Redesigning a nanobody against a bacterial DUF4242 domain-containing protein

Target sequence: MPTYVIEREINGIGDSSAEQLKAISQSSCNVLNKFGSDIKWNHSYVTGDKIYCVYDAPSEELIREHARQGGFPANSISKVASIISPATAE

Starting nanobody (VHH): EVQLVESGGGVVQPGGSLRLSCAASGFTFSPVVMAWYRQAAGIERELIASIFPNDAKYYVDSVKGRFTISRDNSENTMYLQMNSLRAEDTGLYYCARGESKSSPGLYWGQGTLVTVSS

The site on the DUF4242 protein joined two loops, Ile10 to Gly12 and Gly71 to Pro73, with helical surfaces spanning Gln20 to Lys34 and Glu65 to Gly70. The nanobody's CDR2 lay across the loops and its CDR3 along the helices. All structures and outcomes here were computed rather than measured, so the predicted effects on binding may not hold. Numbering is sequential along each chain, not by an antibody scheme. Swapped residues always belong to the nanobody, and the residues they touch to the target.

The first round paired Tyr58Leu in CDR2 with Gly105Glu in CDR3. The tyrosine had rested on target Pro73, while the glycine grazed Lys34. The variant underperformed the starting design in silico and had no reliable pose. Losing an aromatic ring against proline may have cost more than an acid near lysine could repay.

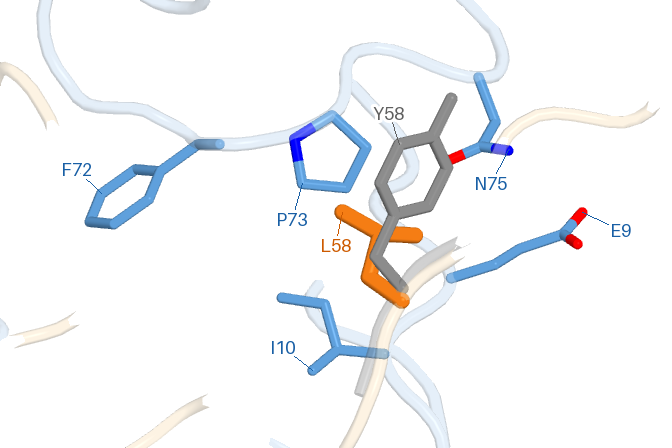
Tyr58Leu is overlaid on the earlier pose, with the old side chain gray, the new one orange and target residues, including Phe72 and Pro73, blue. Each close-up shows one of several predicted models, with close polar atoms joined by dashes; a bond that most other predictions lack is treated as absent in the text.

Round two changed CDR2 with Ser50Phe, Phe52Met and Asn54Gln. Ser50 had hydrogen-bonded to the target's Gly71 backbone, Phe52 had nestled among Ile10, Ile13, Ile24 and Phe72, and Asn54 had bonded to Gly12 and Ser16. In silico this set underperformed badly, leaving no trustworthy complex. Phenylalanine lacks serine's hydroxyl and may have crowded the loop.

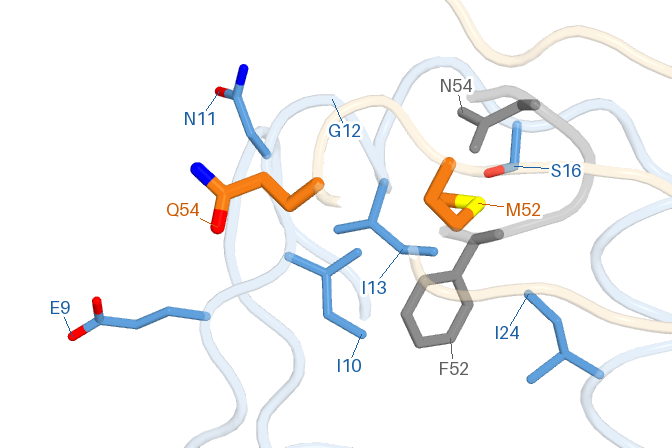
Phe52Met and Asn54Gln appear beside target Ile10, Ile13, Ser16 and Ile24.

Next came Ala56Leu, where CDR2 lay against target Gly12 and Ile13, and Leu106His, where CDR3 leaned on Gln69. The pair underperformed in silico and could not be placed with confidence. Perhaps the alanine's niche had little spare room.

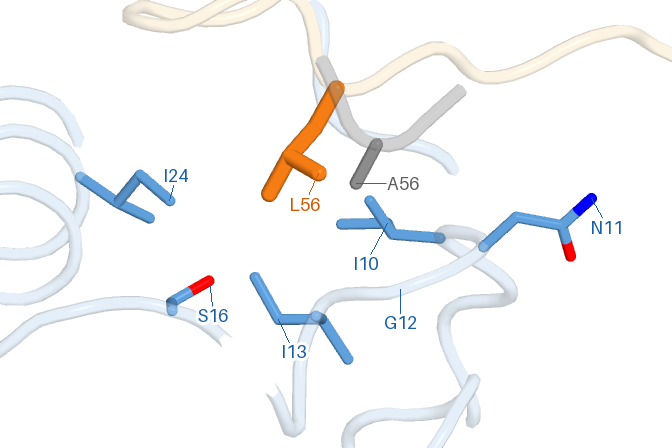
Ala56Leu is shown near target Gly12 and Ile13.

Round four combined Pro31Glu, at a CDR1 proline that brushed target Ala23, with Tyr58Leu over Pro73. It underperformed by a wide margin in silico, with no dependable pose. The missing ring was again a suspect, as was a charge beside a nonpolar alanine.

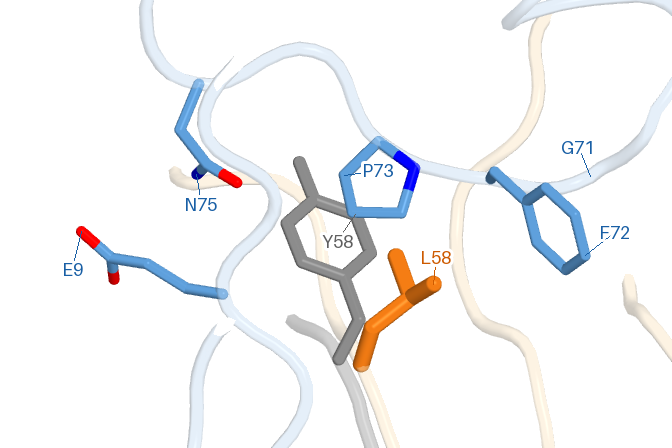
Tyr58Leu is drawn with target Glu9, Pro73 and Asn75.

Ser50Arg and Phe52Pro then replaced the hydroxyl bonded to target Gly71 and the ring in the isoleucine-rich patch. The result heavily underperformed in silico, and its placement was uncertain. Arginine may have been too long, while proline could both underfill the patch and distort CDR2.

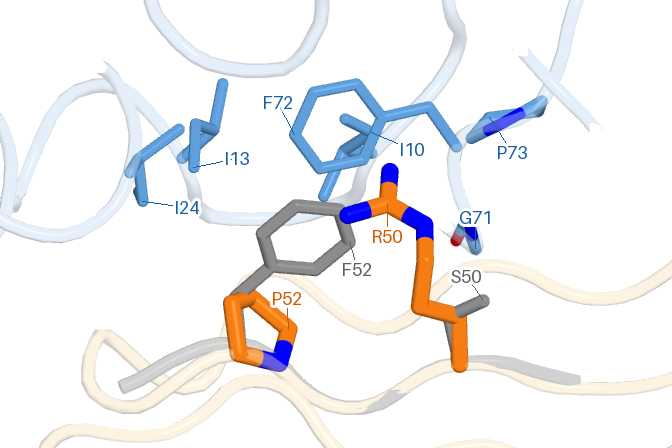
Ser50Arg and Phe52Pro are overlaid on the earlier pose near target Ile10, Ile24, Gly71 and Phe72.

Round six tried Val33Gln, at a CDR1 residue skimming target Gly71 and Phe72, and Ala56Val, against Gly12 and Ile13. This design markedly underperformed in silico and gave no convincing pose. An amide beside a hydrophobic surface, or a branched side chain against the loop, could have been responsible.

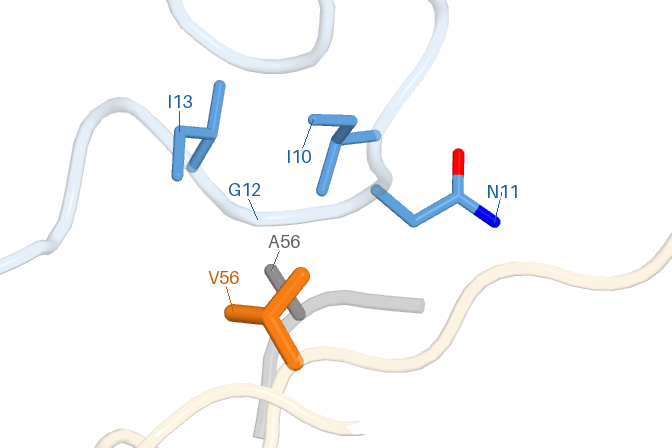
Ala56Val faces target residues Ile10 through Ile13.

Round seven brought Pro53Asn, Tyr58Thr and Glu99Met. Pro53 had touched target Gln20 and Ile24, and Tyr58 had covered Pro73. In CDR3, Glu99 had met Ser27, Asn30 and Val31 and formed a salt bridge with Lys34. The trio underperformed severely in silico, without a credible complex, probably because nonpolar packing and a charge pair were disturbed together.

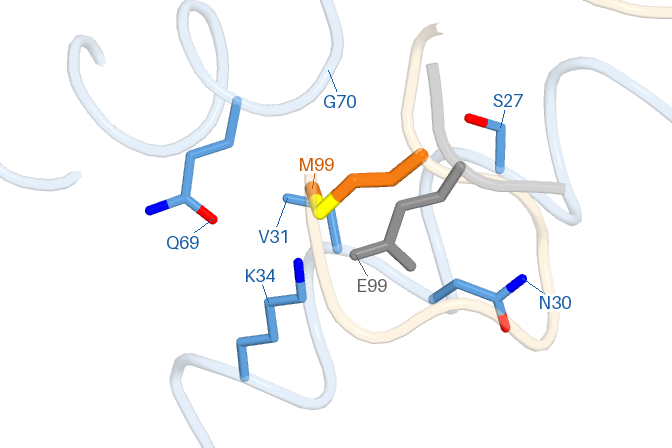
Glu99Met is overlaid on the earlier pose beside target Ser27, Asn30, Val31 and Lys34.

Phe52Leu and Gly105Leu followed, altering the ring among the target's isoleucines and the glycine near Lys34. They greatly underperformed in silico, and the pose was unresolved. Leucine is hydrophobic too, so position 52 may have needed the ring's size and shape, although the second swap could also have hurt.

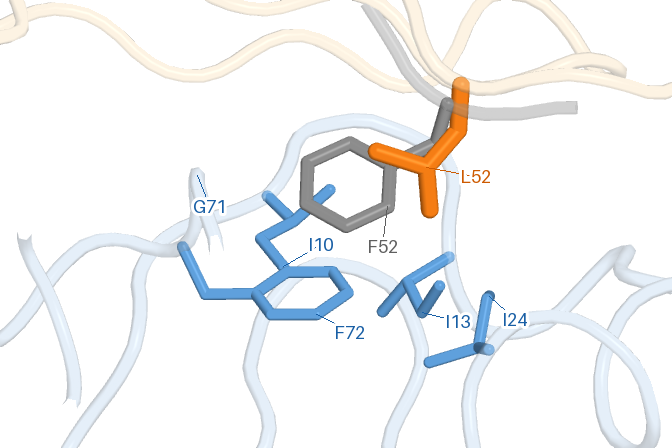
Phe52Leu sits among target Ile10, Ile13, Ile24 and Phe72.

Round nine made Asn54Gly, removing the side chain bonded to target Gly12 and Ser16, and Pro104Asp, at a CDR3 position with no lasting contact. The variant outperformed the starting design in silico and became the running best. Gly54 only grazed Gln20, and Asp104 found no regular partner. Elsewhere, nanobody Val33 settled on target Phe72, and nanobody Lys64 formed a salt bridge with target Glu9. The nanobody's Phe52 lost target Ile13, and its Glu99 traded hydrogen bonds to Ser27 and Val31 for packing against Ser27. Either swap may have freed a loop to seat differently.

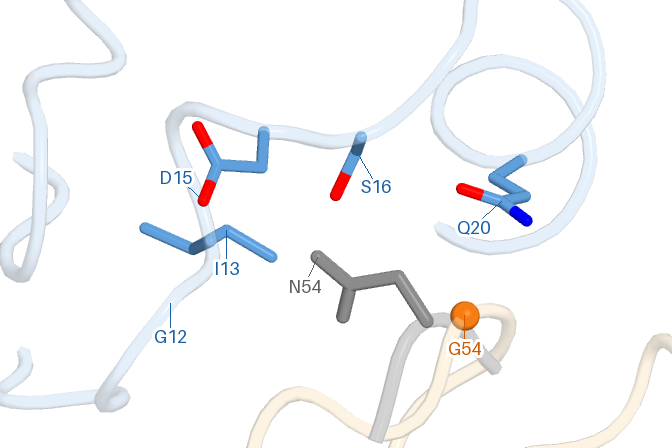
Asn54Gly is shown with target Gly12, Ser16 and Gln20.

On that background, round ten changed CDR1 with Phe29Tyr, Pro31Leu and Val33Ile. Phe29 had no steady partner, Pro31 brushed target Ala23, and Val33 lay on Phe72. Together they outperformed the running best in silico and were carried forward. Leu31 now packed against Ala23, Ile33 lightly touched Ser27 and Gly70 through Phe72, and Tyr29 stayed out of contact. Better nonpolar coverage of the helix was a plausible cause, though no swap was tested alone.

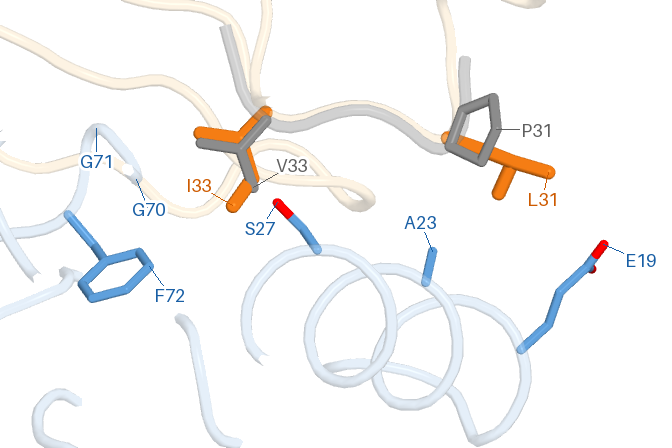
Pro31Leu and Val33Ile appear with target Ala23, Ser27, Gly71 and Phe72.

Round eleven introduced Ala56Asp, Gly98Arg and Ser103Gly. Ala56 still adjoined target Gly12 and Ile13, Gly98 skimmed Ser27, and the Ser103 backbone bonded to Lys34. In silico the design sharply underperformed the running best, with no reliable pose. Two charged side chains may have been forced into tight spaces.

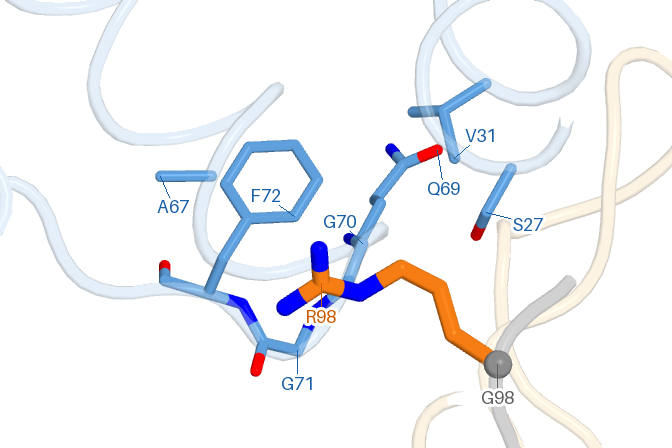
Gly98Arg is overlaid on the earlier pose near target Ser27, Val31 and Gly70.

Ser30Pro and Pro53Val came next. The CDR1 serine had no persistent contact, and the CDR2 proline lay against target Gln20 and Ile24. This pair outperformed in silico and gave the new running best. Val53 kept both contacts, and Pro30 made none. Nanobody Val32 gained packing on target Ala23, Ile24 and Ser27, while the nanobody lost Leu31's packing on Ala23, Glu99's on Asn30 and Ser103's bond to Lys34. Relocating a proline probably reshaped the loops, bringing Val32 onto the helix.

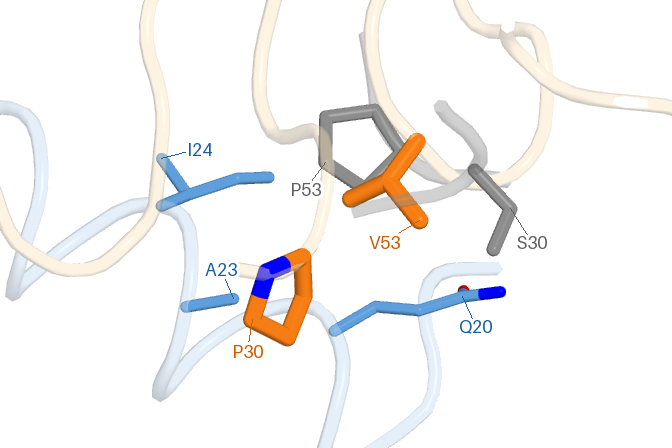
Ser30Pro and Pro53Val are drawn with target Gln20, Ala23 and Ile24.

Round thirteen made Val32Ile at that helix contact and Ser100Leu in CDR3, where serine touched target Ala23 and Gln26 and bonded through its backbone to Asn30. The variant strongly underperformed in silico. Yet Ile32 kept the same partners, and Leu100 lost only Ala23. Crowding was possible, but the contacts did not explain so large a drop.

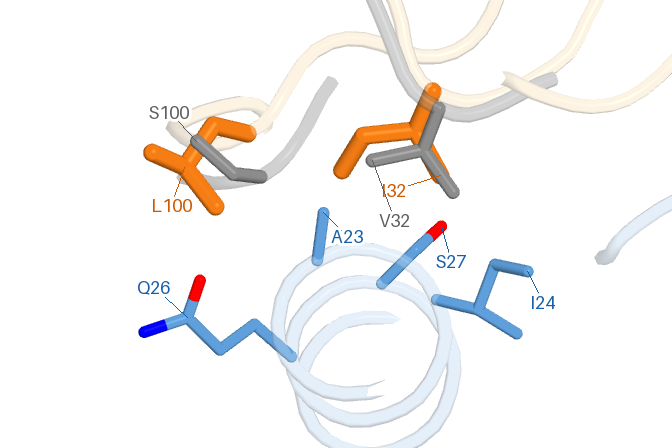
Val32Ile and Ser100Leu face target Ala23, Ile24, Gln26 and Ser27.

Round fourteen combined Ile33Trp, Ala56Ile and Lys101Leu. Ile33 by then rested on target Gly71, Ala56 met Gly12 and Ile13, and Lys101 scarcely reached Asn30. These swaps underperformed badly in silico, leaving the pose uncertain. Extra bulk against both target loops was the likeliest problem.

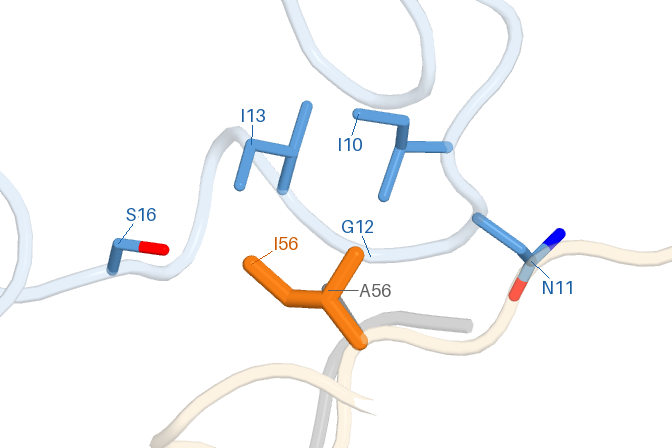
Ala56Ile is overlaid on the earlier pose beside target Gly12, Ile13 and Ser16.

Ser100Ile and Ser102Asp then replaced the serine contacting target Ala23, Gln26 and Asn30 and another that grazed Asn30. The variant roughly matched the running best in silico and was not kept. Ile100 retained the packing but lost the backbone bond, and Asp102 had no stable contact. Position 100 could apparently accept some bulk.

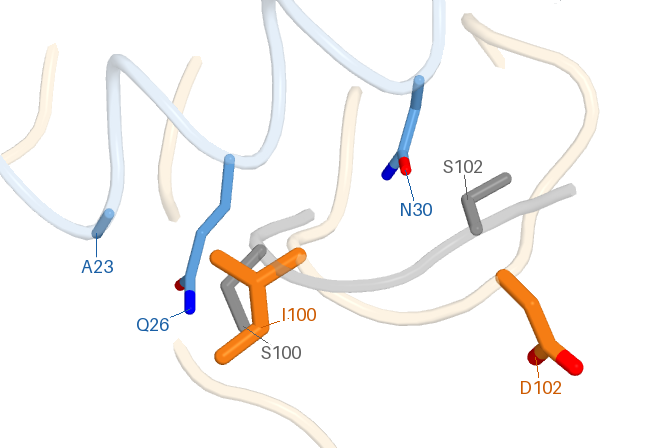
Ser100Ile and Ser102Asp appear near target Ala23, Gln26 and Asn30.

Round sixteen tried Tyr58Trp over target Pro73, Ser100Arg beside Ala23 and Gln26, and Leu106Lys against Gln69 and Gly70. In silico it underperformed by a large margin and yielded no dependable complex. The larger ring may have fitted poorly, or the new positive charges may have been unwelcome near target Lys34 and Arg68.

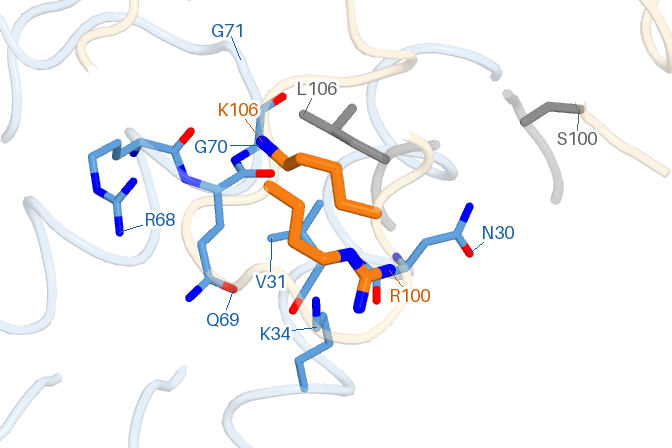
Ser100Arg and Leu106Lys are overlaid on the earlier pose with target Asn30, Lys34, Arg68 and Gln69.

Phe52Met, Tyr58Val and Ser102Thr next altered the contacts with the target's hydrophobic patch, Pro73 and, marginally, Asn30. The design heavily underperformed in silico and could not be confidently placed. Removing both rings likely stripped CDR2 of much of its packing surface.

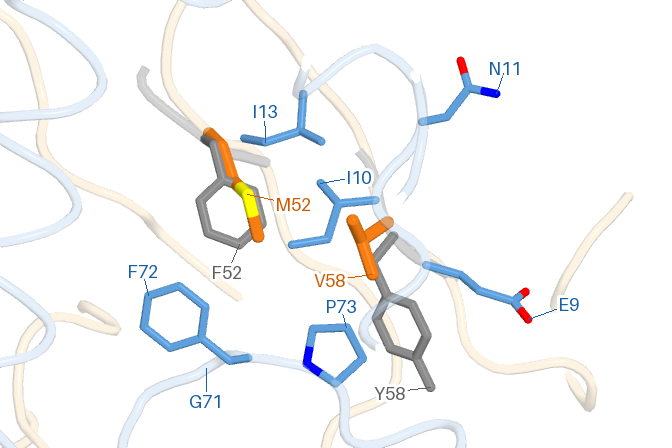
Phe52Met and Tyr58Val are overlaid on the earlier pose near target Ile10, Phe72 and Pro73.

Round eighteen made Ser102His and Gly105Thr, where both old residues brushed target Asn30 and the glycine also brushed Val31. The pair underperformed in silico. His102 still grazed Asn30, Thr105 packed against Val31 and Lys34, and nanobody Asp104 gained a salt bridge to Lys34. However, nanobody Ser100 lost target Gln26 and Asn30, suggesting that gains in one part of CDR3 displaced another.

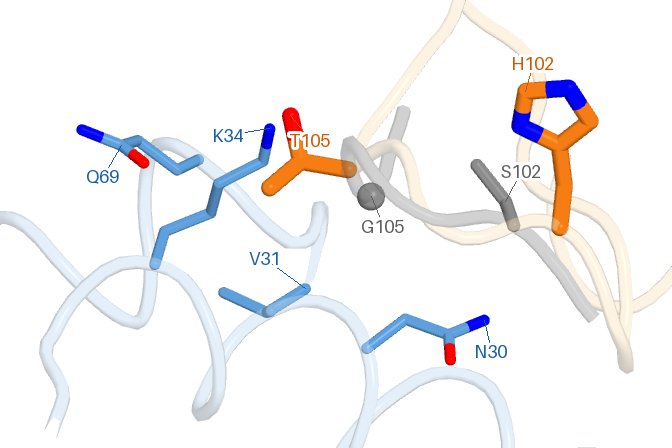
Ser102His and Gly105Thr are shown with target Asn30, Val31 and Lys34.

The overall best came from round twelve and far outperformed the start in silico, with a confidently predicted interface. It carried Phe29Tyr, Ser30Pro, Pro31Leu, Val33Ile, Pro53Val, Asn54Gly and Pro104Asp.

Final nanobody: EVQLVESGGGVVQPGGSLRLSCAASGFTYPLVIMAWYRQAAGIERELIASIFVGDAKYYVDSVKGRFTISRDNSENTMYLQMNSLRAEDTGLYYCARGESKSSDGLYWGQGTLVTVSS

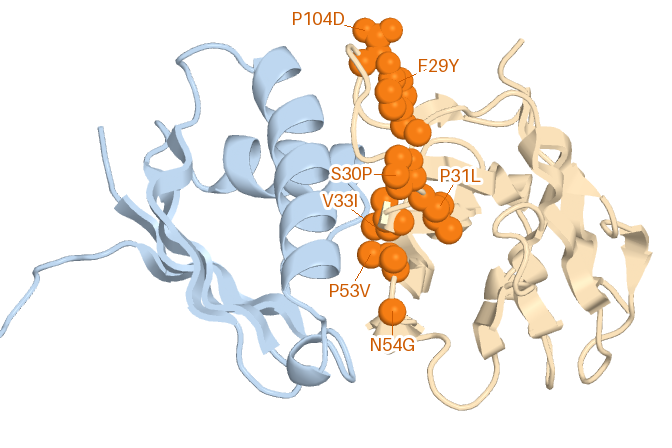
The final complex shows the target in pale blue and the nanobody in pale orange, with changed side chains as orange spheres.

For this target, the predictions favor a binder whose CDR2 keeps Phe52 against target Ile10, Ile24 and Phe72, and Tyr58 on Pro73. They favor small side chains facing the target loops, with Ser50 bonding to Gly71 and Ala56 against Gly12 and Ile13, beside a backbone pairing of nanobody Lys57 with target Asn11. Modest aliphatic residues suit the surrounding surface: Val32 and Val53 on the helix around target Ile24, Ile33 on Gly71, and Leu106 on Gln69 and Gly70. CDR3 offers backbone hydrogen bonds to target Asn30 and Lys34, while framework Tyr37 and Glu44 engage target Arg68, and framework Leu47 covers Gly71 and Phe72.

The predictions disfavor replacing either aromatic, enlarging positions 50 or 56, and putting polar or charged side chains at 106. Since swaps always came in groups, each preference remains an inference. The computed gains came from changes that kept those anchors and added or removed prolines and glycine in the loops around them.